Swaps in a minibinder against an InsQ/TnpB family protein

The target is an RNA-guided endonuclease InsQ/TnpB family protein from Desulfonatronovibrio hydrogenovorans, possibly a single domain of it.

Target sequence: MLIRRGYRFRLKLRDGDEQKFVQFAGCCRFVWNKALTYQDGLFKAEGEKILSKTKLLNLLPEWKNEHPFLREAHSQILQQSLIDLDRAYQNFFRRLKQGEDPGYPRYKKKFVHDSFRFPQGFKVEGRHIYLPKLGWFRFYKSQDI

Starting binder: QFNLDEIVTAEIEINGKDITFYLYIHPDDDDSEEETEEIIELAEERLFELLGVEGEDPVVVEQ

The predicted pose of the binder on its target:
């Protein structure tokens, strides 16, 4: 995809709302880091075997059982985190094949560029957005606040 | 065949105390550039209808 059009807004949060957003981002970061560690272990134990996107995603049910706090986050944002890692690995091997600086995926640090993505399930009504498991929030254009 | 929920994602970005969100339009990777532009135009029109915006424009972010 060469060009992506997006529209930026600010959320108006109530006291305490931030904690859930930080929690969701933390779950996505945890899943990314766990998958990275898992794949590194496979490289050491089984050689140069990269998991497919599907196999990577199939690890989530087990990880939610091992780490119940992951169930607090909406499932699809966790899936998006793994899809992002799969893309990072694809880009790494493509650059390596082309003789470019490959850029191996790195662990994510707490509170640095935290984000998460809903691929569906959100709703917009006027100046309110519904975010799955987070609820409804009023929003503004970034310039109007 | 056109479903806004299938081609629009909501991304949340946390910057200290500020929380922003983006509504991104991402046509299918299989689409041609011409199909992509048509889908973007339709998605923008539908998004503006949902926002109920008269005279208000979101910030356009391009990659």
């Amino acid at each position: 995809m060469l060009i992506r059009r997006g529209y930026r807004f600010r959320l108006k949060l109530r006291d305490g709302d931030e904690q859930k957003f930080v929690q969701f981002a933390g779950c996505c970061r945890f899943v990314w880091n766990k998958a990275l560690t898992y794949q590194d272990g496979l490289f050491k134990a089984e050689g140069e075997k990269i998991l497919s996107k599907t196999k990577l995603l199939n690890l989530l049910p087990e990880w939610k059982n091992e780490h119940p706090f992951l169930r607090e986050a909406h499932s699809q944002i966790l899936q998006q985190s793994l899809i992002d890692l799969d893309r990072a690995y694809q880009n790494f091997f493509r650059r390596l094949k082309q003789g470019e600086d490959p850029g191996y995926p790195r662990y994510k640090k707490k509170f640095v560029h935290d984000s998460f993505r809903f691929p569906q399930g959100f709703k917009v009504e006027g100046r309110h957005i519904y975010l799955p498991k987070l609820g409804w929030f009023r929003f503004y254009k970034s310039q109007d606040i | 065949q056109f479903n806004l929920d299938e081609i629009v994602t909501a991304e949340i970005e946390i910057n200290g105390k500020d929380i922003t969100f983006y509504l991104y339009i991402h046509p299918d990777d299989d689409d041609s550039e011409e199909e992509t532009e048509e889908i973007i135009e339709l998605a923008e029109e539908r998004l503006f209808e949902l926002l109920g915006v008269e005279g208000e424009d979101p910030v356009v972010v391009e990659q």

All structures and binding outcomes here are computed predictions, not measurements.

1. The mutant E13K, F21L, Y22R ranks level with the incumbent, the best design so far, and is not kept. In the binder's second strand, L21 retains phenylalanine's backbone hydrogen bond to target F9 and its contacts with target F9, L11, I129 and F139, suggesting that this greasy patch does not require a ring. Binder R22 lies against target R8 as tyrosine did, though it brings like charges together. Position 13 only grazes the target either way.

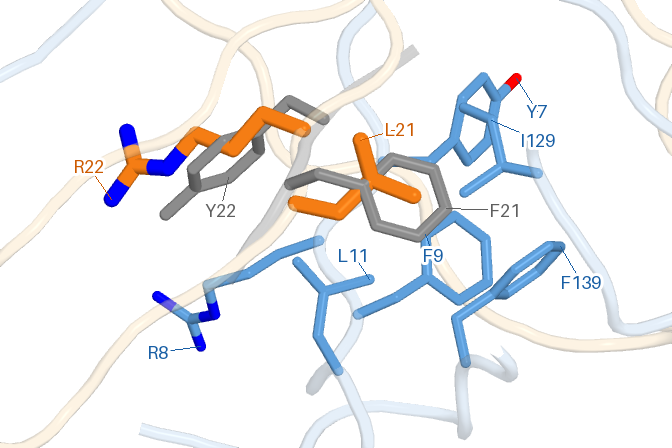
F21L and Y22R with target Y7, R8, F9, L11, I129 and F139; in close-ups, old side chains are gray, new ones orange and target residues blue. Dashes in these pictures mark polar contacts in a single prediction; only those that persist from model to model count as bonds in the text.

2. V61T is computed to be neutral, and the incumbent stays. In the binder's third strand, valine hardly reaches target R4, whereas threonine hydrogen-bonds to it through both backbone and side chain. New hydrogen bonds need not bring a gain, perhaps because they replace bonds to water.

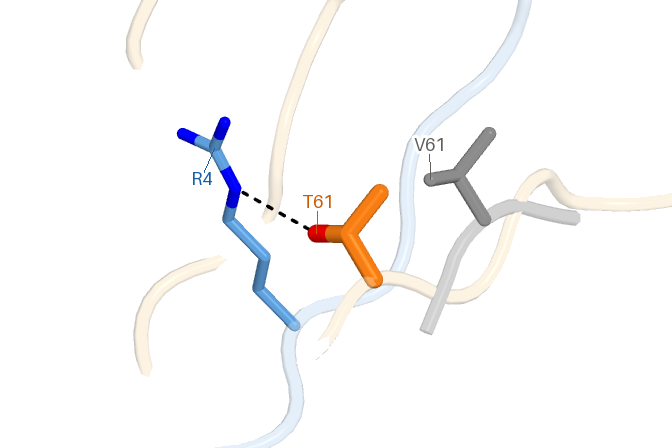
V61T beside target R4, with the old binder laid onto the new pose.

3. I25E is predicted to weaken binding greatly and is dropped. Binder I25, in the second strand, pairs with the backbone of target R5, and the mutant cannot be placed with confidence. Glutamate might seem suited to an arginine neighbor, but it favors strands less than isoleucine does and may unsettle the pairing or the binder's fold.

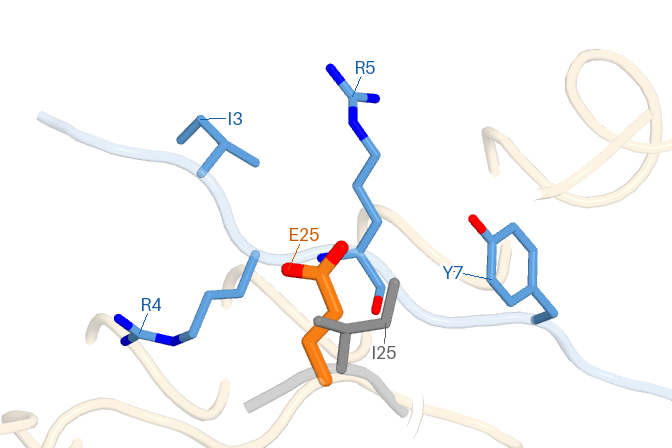
I25E with target I3, R4, R5 and Y7.

4. Combining D5A, E44R and E56F leaves the ranking about unchanged, so none is kept. On the binder's helix, R44 gives up glutamate's salt bridge to target R5 and hydrogen bond to target Y7. Binder loop residue 56 leaves target K141 and, as phenylalanine, settles against target Y7 and F9. That aromatic contact may offset the polar losses, or neither may matter much. Binder position 5 remains peripheral.

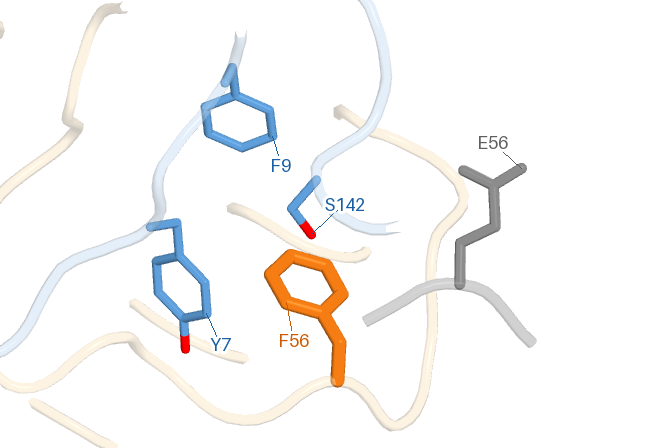
E56F near target Y7, F9 and S142, with the old binder laid onto the new pose.

5. Y22R with D57E is predicted to make little difference to binding, and the incumbent stands. Binder R22 only brushes target R8, where tyrosine rested, and loop position 57 has no lasting target contact with either acid. As in mutant 1, the tyrosine seems dispensable in this pose.

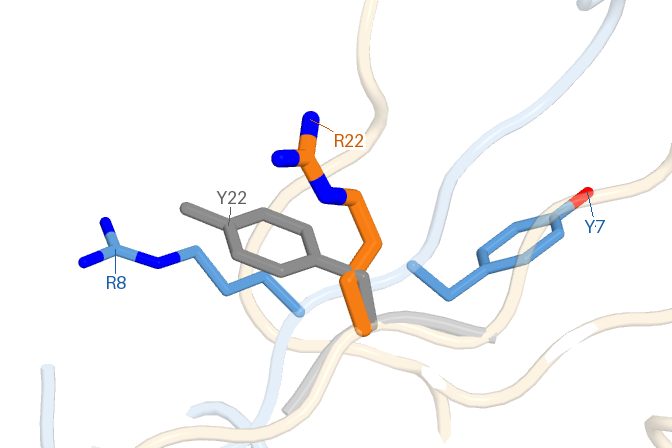
Y22R beside target Y7 and R8.

6. F48W ranks about the same and is set aside. Phenylalanine on the binder's helix lies against target Y7, while the bulkier tryptophan scarcely meets it. Binder P58 picks up target R5, but the larger ring brings no evident benefit.

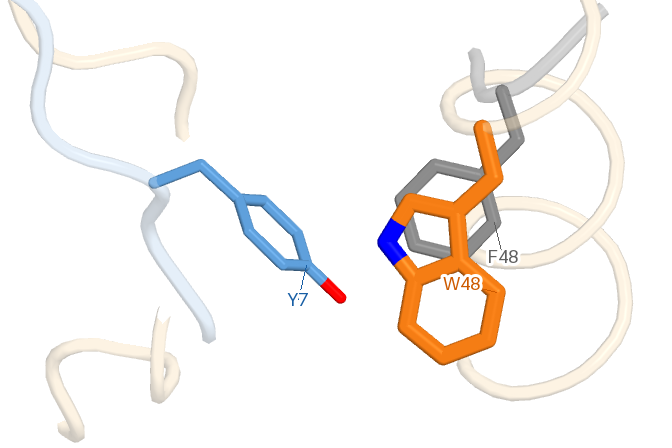
F48W beside target Y7.

7. T20I ranks better and becomes the incumbent. Threonine in the binder's second strand only skims target F9 and R10; isoleucine sits against target G6 and R8, and the pose shifts. Contacts from here on show that this strand has slid by two residues: binder I19 takes over the patch F21 occupied, and binder F21 pairs with target Y7. Binder F2 also gains target F122 and V124, while binder V8 and T9 lose contacts. Isoleucine plausibly suits the room beside glycine and the hydrocarbon stem of arginine, though the gain may come from the whole rearrangement.

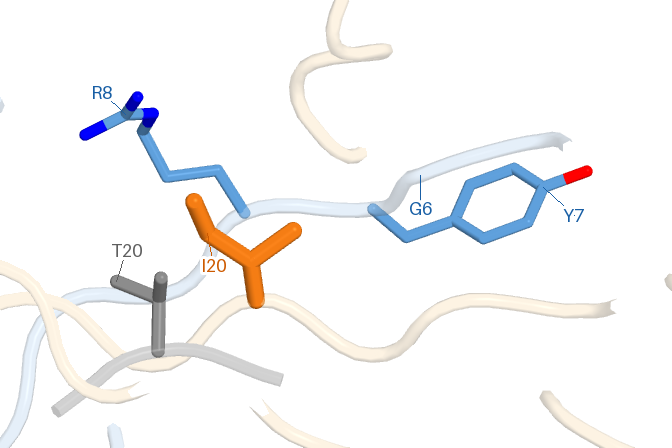
T20I with target G6, Y7 and R8, the old binder laid onto the new pose.

8. Together, E11M, D18E and Y24D are computed to be strongly unfavorable and are discarded. In the binder's first strand, M11 touches target R117 but cannot form glutamate's salt bridge. In the second, E18 loses aspartate's salt bridges to target R8 and R10, and D24 loses tyrosine's contacts with target L2 and R4. The pose changes too, so no single swap can be blamed.

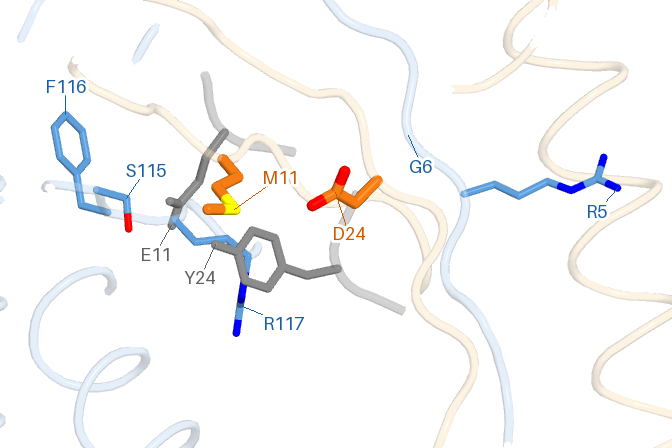
E11M and Y24D with target R5, G6, S115, F116 and R117, the old binder laid onto the new pose.

9. The mutant E11S, D18S, L51F ranks far worse and is not kept. No reliable pose emerges. The serines remove the acids that paired with target R117, R8 and R10, and phenylalanine may crowd the spot where the binder's helix residue L51 met target F9, V124 and F139. Either explanation is an inference.

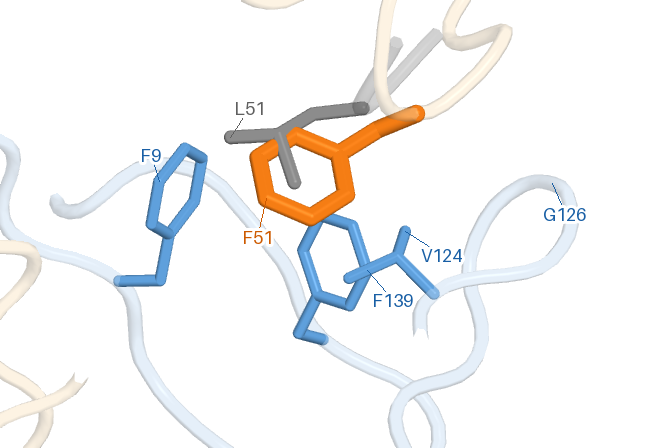
L51F with target F9, V124, G126 and F139.

10. D18Y, P27V and D57E are together predicted to strengthen binding, and all are carried forward. Binder Y18 trades salt bridges for packing against target R8 and R10, so an acid is not essential there. At the end of the second strand, binder V27 keeps proline's contact with target I3 and adds a backbone hydrogen bond to target M1. Unlike proline, valine has an amide hydrogen, which may help extend the pairing. Binder E57 makes no persistent contact, and none of the swaps is isolated.

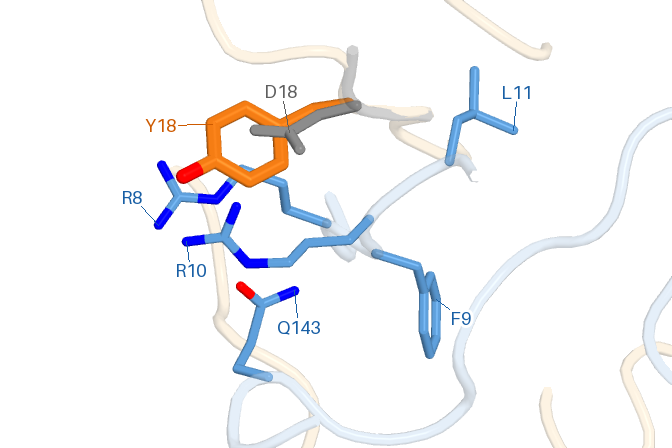
D18Y with target R8, F9, R10, L11 and Q143.

11. I12V with L50E is computed to be favorable, giving a new incumbent. In the binder's first strand, V12 keeps its backbone bond to target F116 and its contacts with target L11, F21 and F116, but loses target L131. Binder helix position 50 remains at the fringe of target V124. Nearby, the backbone of binder G52 switches its hydrogen bond from target K141 to R127, and binder F21 gains target F139. The swapped residues' own contacts do not explain the improvement.

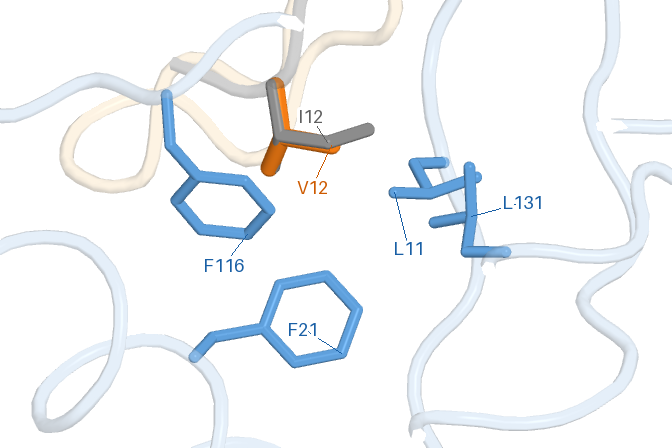
I12V with target L11, F21, F116 and L131.

12. With I19V the ranking holds steady, and isoleucine stays. The shorter side chain in the binder's second strand keeps the backbone bond to target F9 and the contacts with target F9, L11 and F139. It loses target I129, while binder V12 reaches target L131. The patch appears to tolerate a small change in hydrophobic bulk.

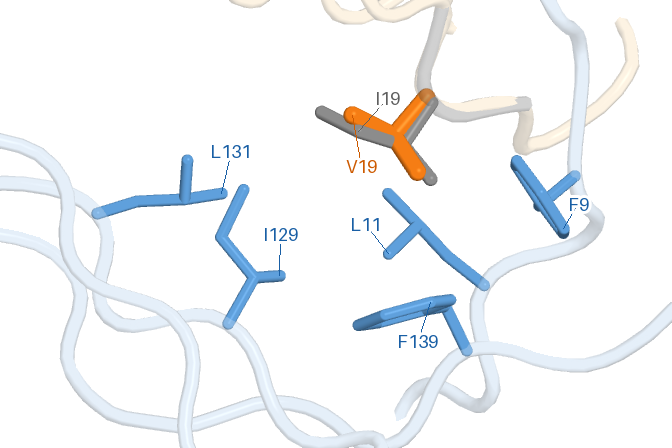
I19V with target F9, L11, I129, L131 and F139.

13. F21K is predicted to weaken binding sharply and is rejected. Binder F21 pairs with the backbone of target Y7 and nestles among target F9, F122, V124, I129 and F139; with lysine, the pose becomes uncertain. Burying a charge among these nonpolar side chains is the likely cost. The leucine tolerated in mutant 1 was also nonpolar, although it was tested before the strand slid.

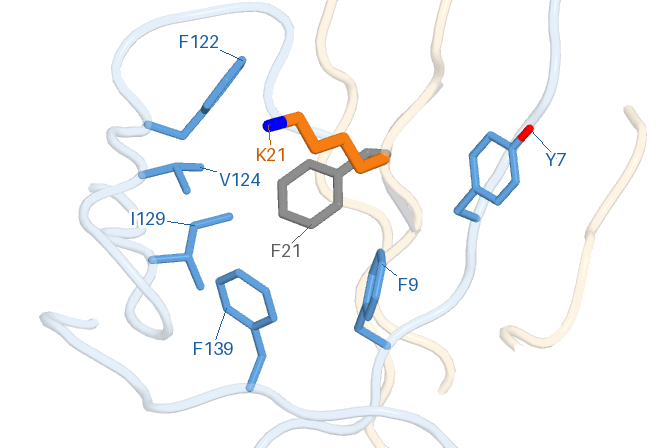
F21K with target Y7, F9, F122, V124, I129 and F139.

14. Q1V plus L51M ranks worse, leaving the incumbent in place. At the binder's N terminus, V1 meets target E125, where glutamine had only grazed target F122. Binder M51 keeps leucine's contacts with target F9 and V124, and adds target F139 and a backbone bond to target R127. The interface looks richer, so the contacts do not account for the decline.

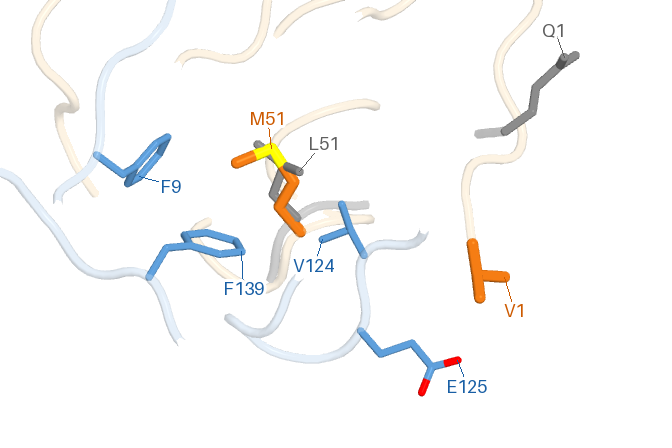
L51M and Q1V with target F9, V124, E125 and F139.

15. The combination Y24E, F48W, V59E is computed to be highly unfavorable and is dropped. Binder E24 forms a salt bridge with target R4 but loses target L2, and binder W48 stays on target Y7. In the third strand, binder E59 keeps its backbone pairing with target R8, adding a salt bridge to it and a hydrogen bond to target S142. Meanwhile binder F2 leaves target F122 and V124, and binder I14 leaves target V22. The new charge pairs seem not to repay the lost hydrophobic contact.

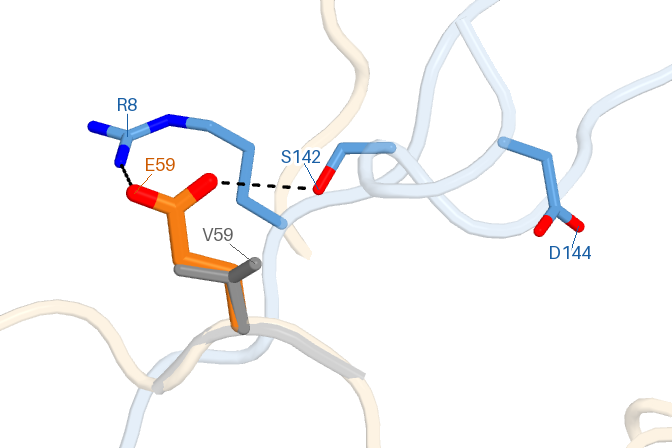
V59E with target R8, S142 and D144.

16. F2K, Y24F and I40E together rank far worse, and the incumbent remains. Binder K2 abandons target F122 and V124, which suited phenylalanine. Binder F24, lacking a hydroxyl, loses the hydrogen bond to target R4 and the packing against target L2 and R4. On the binder's helix, E40 gains a salt bridge to target R5. Either lost anchor could be responsible.

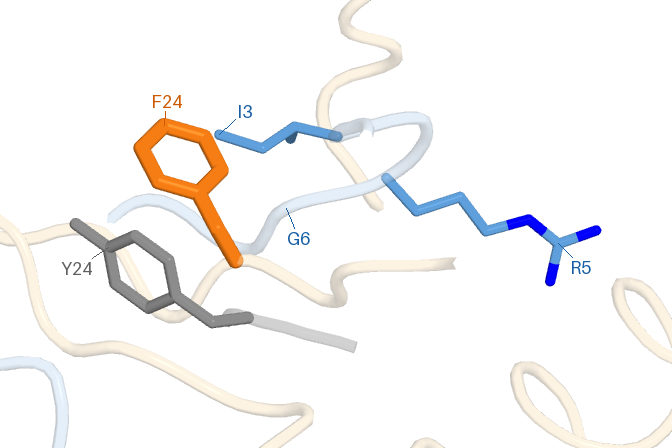
Y24F with target I3, R5 and G6, the old binder laid onto the new pose.

17. Pairing E11R with L47Q is predicted to weaken binding substantially, so neither is kept. Binder R11 still touches target R117, but loses glutamate's salt bridge to it and hydrogen bond to target S115. Binder Q47 leaves target Y7, which leucine covered from the helix, and the pose changes. Charge repulsion and lost nonpolar contact may both contribute.

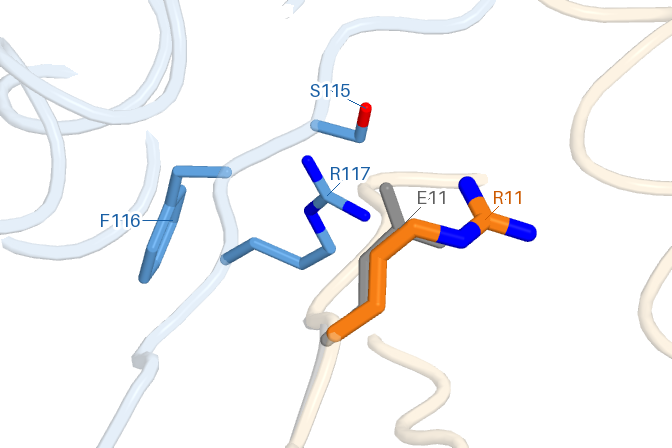
E11R with target S115, F116 and R117.

The best design is mutant 11, carrying I12V, D18Y, T20I, P27V, L50E and D57E. It ranks far better than the start, and its interface is predicted with confidence.

Final binder: QFNLDEIVTAEVEINGKYIIFYLYIHVDDDDSEEETEEIIELAEERLFEELGVEGEEPVVVEQ

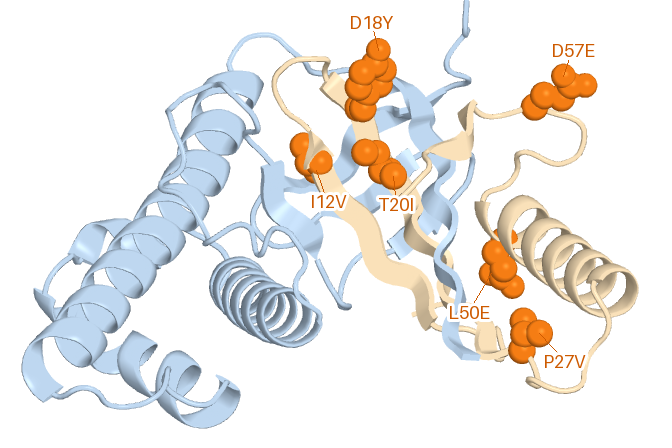
The final complex, with the target pale blue, the binder pale orange and side chains that differ from the start as orange spheres.

The predictions favor a binder that pairs backbones with the target's strands. The binder's second strand runs along target M1 to L11, its first follows target D114 to F118, and its third meets target G6 and R8. Strand-friendly side chains appear to suit this arrangement, notably isoleucine at binder position 20 and possibly valine at 27.

The favored interface also covers nonpolar patches. Binder position 19 takes isoleucine or valine against target F9, L11 and F139, and position 21 needs a hydrophobic side chain, with phenylalanine retained. Binder F2 covers target F122 and V124, V12 meets target L11, F21 and F116, and helix residues L47, F48 and L51 lie over target Y7 and F9. Among the target's arginines, the best design places binder Y18 on R8 and R10, Y24 on R4, and E11 on R117. Every mutant replacing binder E11, Y24 or L51 ranks worse, though each also carries other swaps.

The predictions argue against lysine at binder position 21, glutamate at 25 in the starting pose, and giving up hydrophobic contact for extra salt bridges to this arginine-rich surface.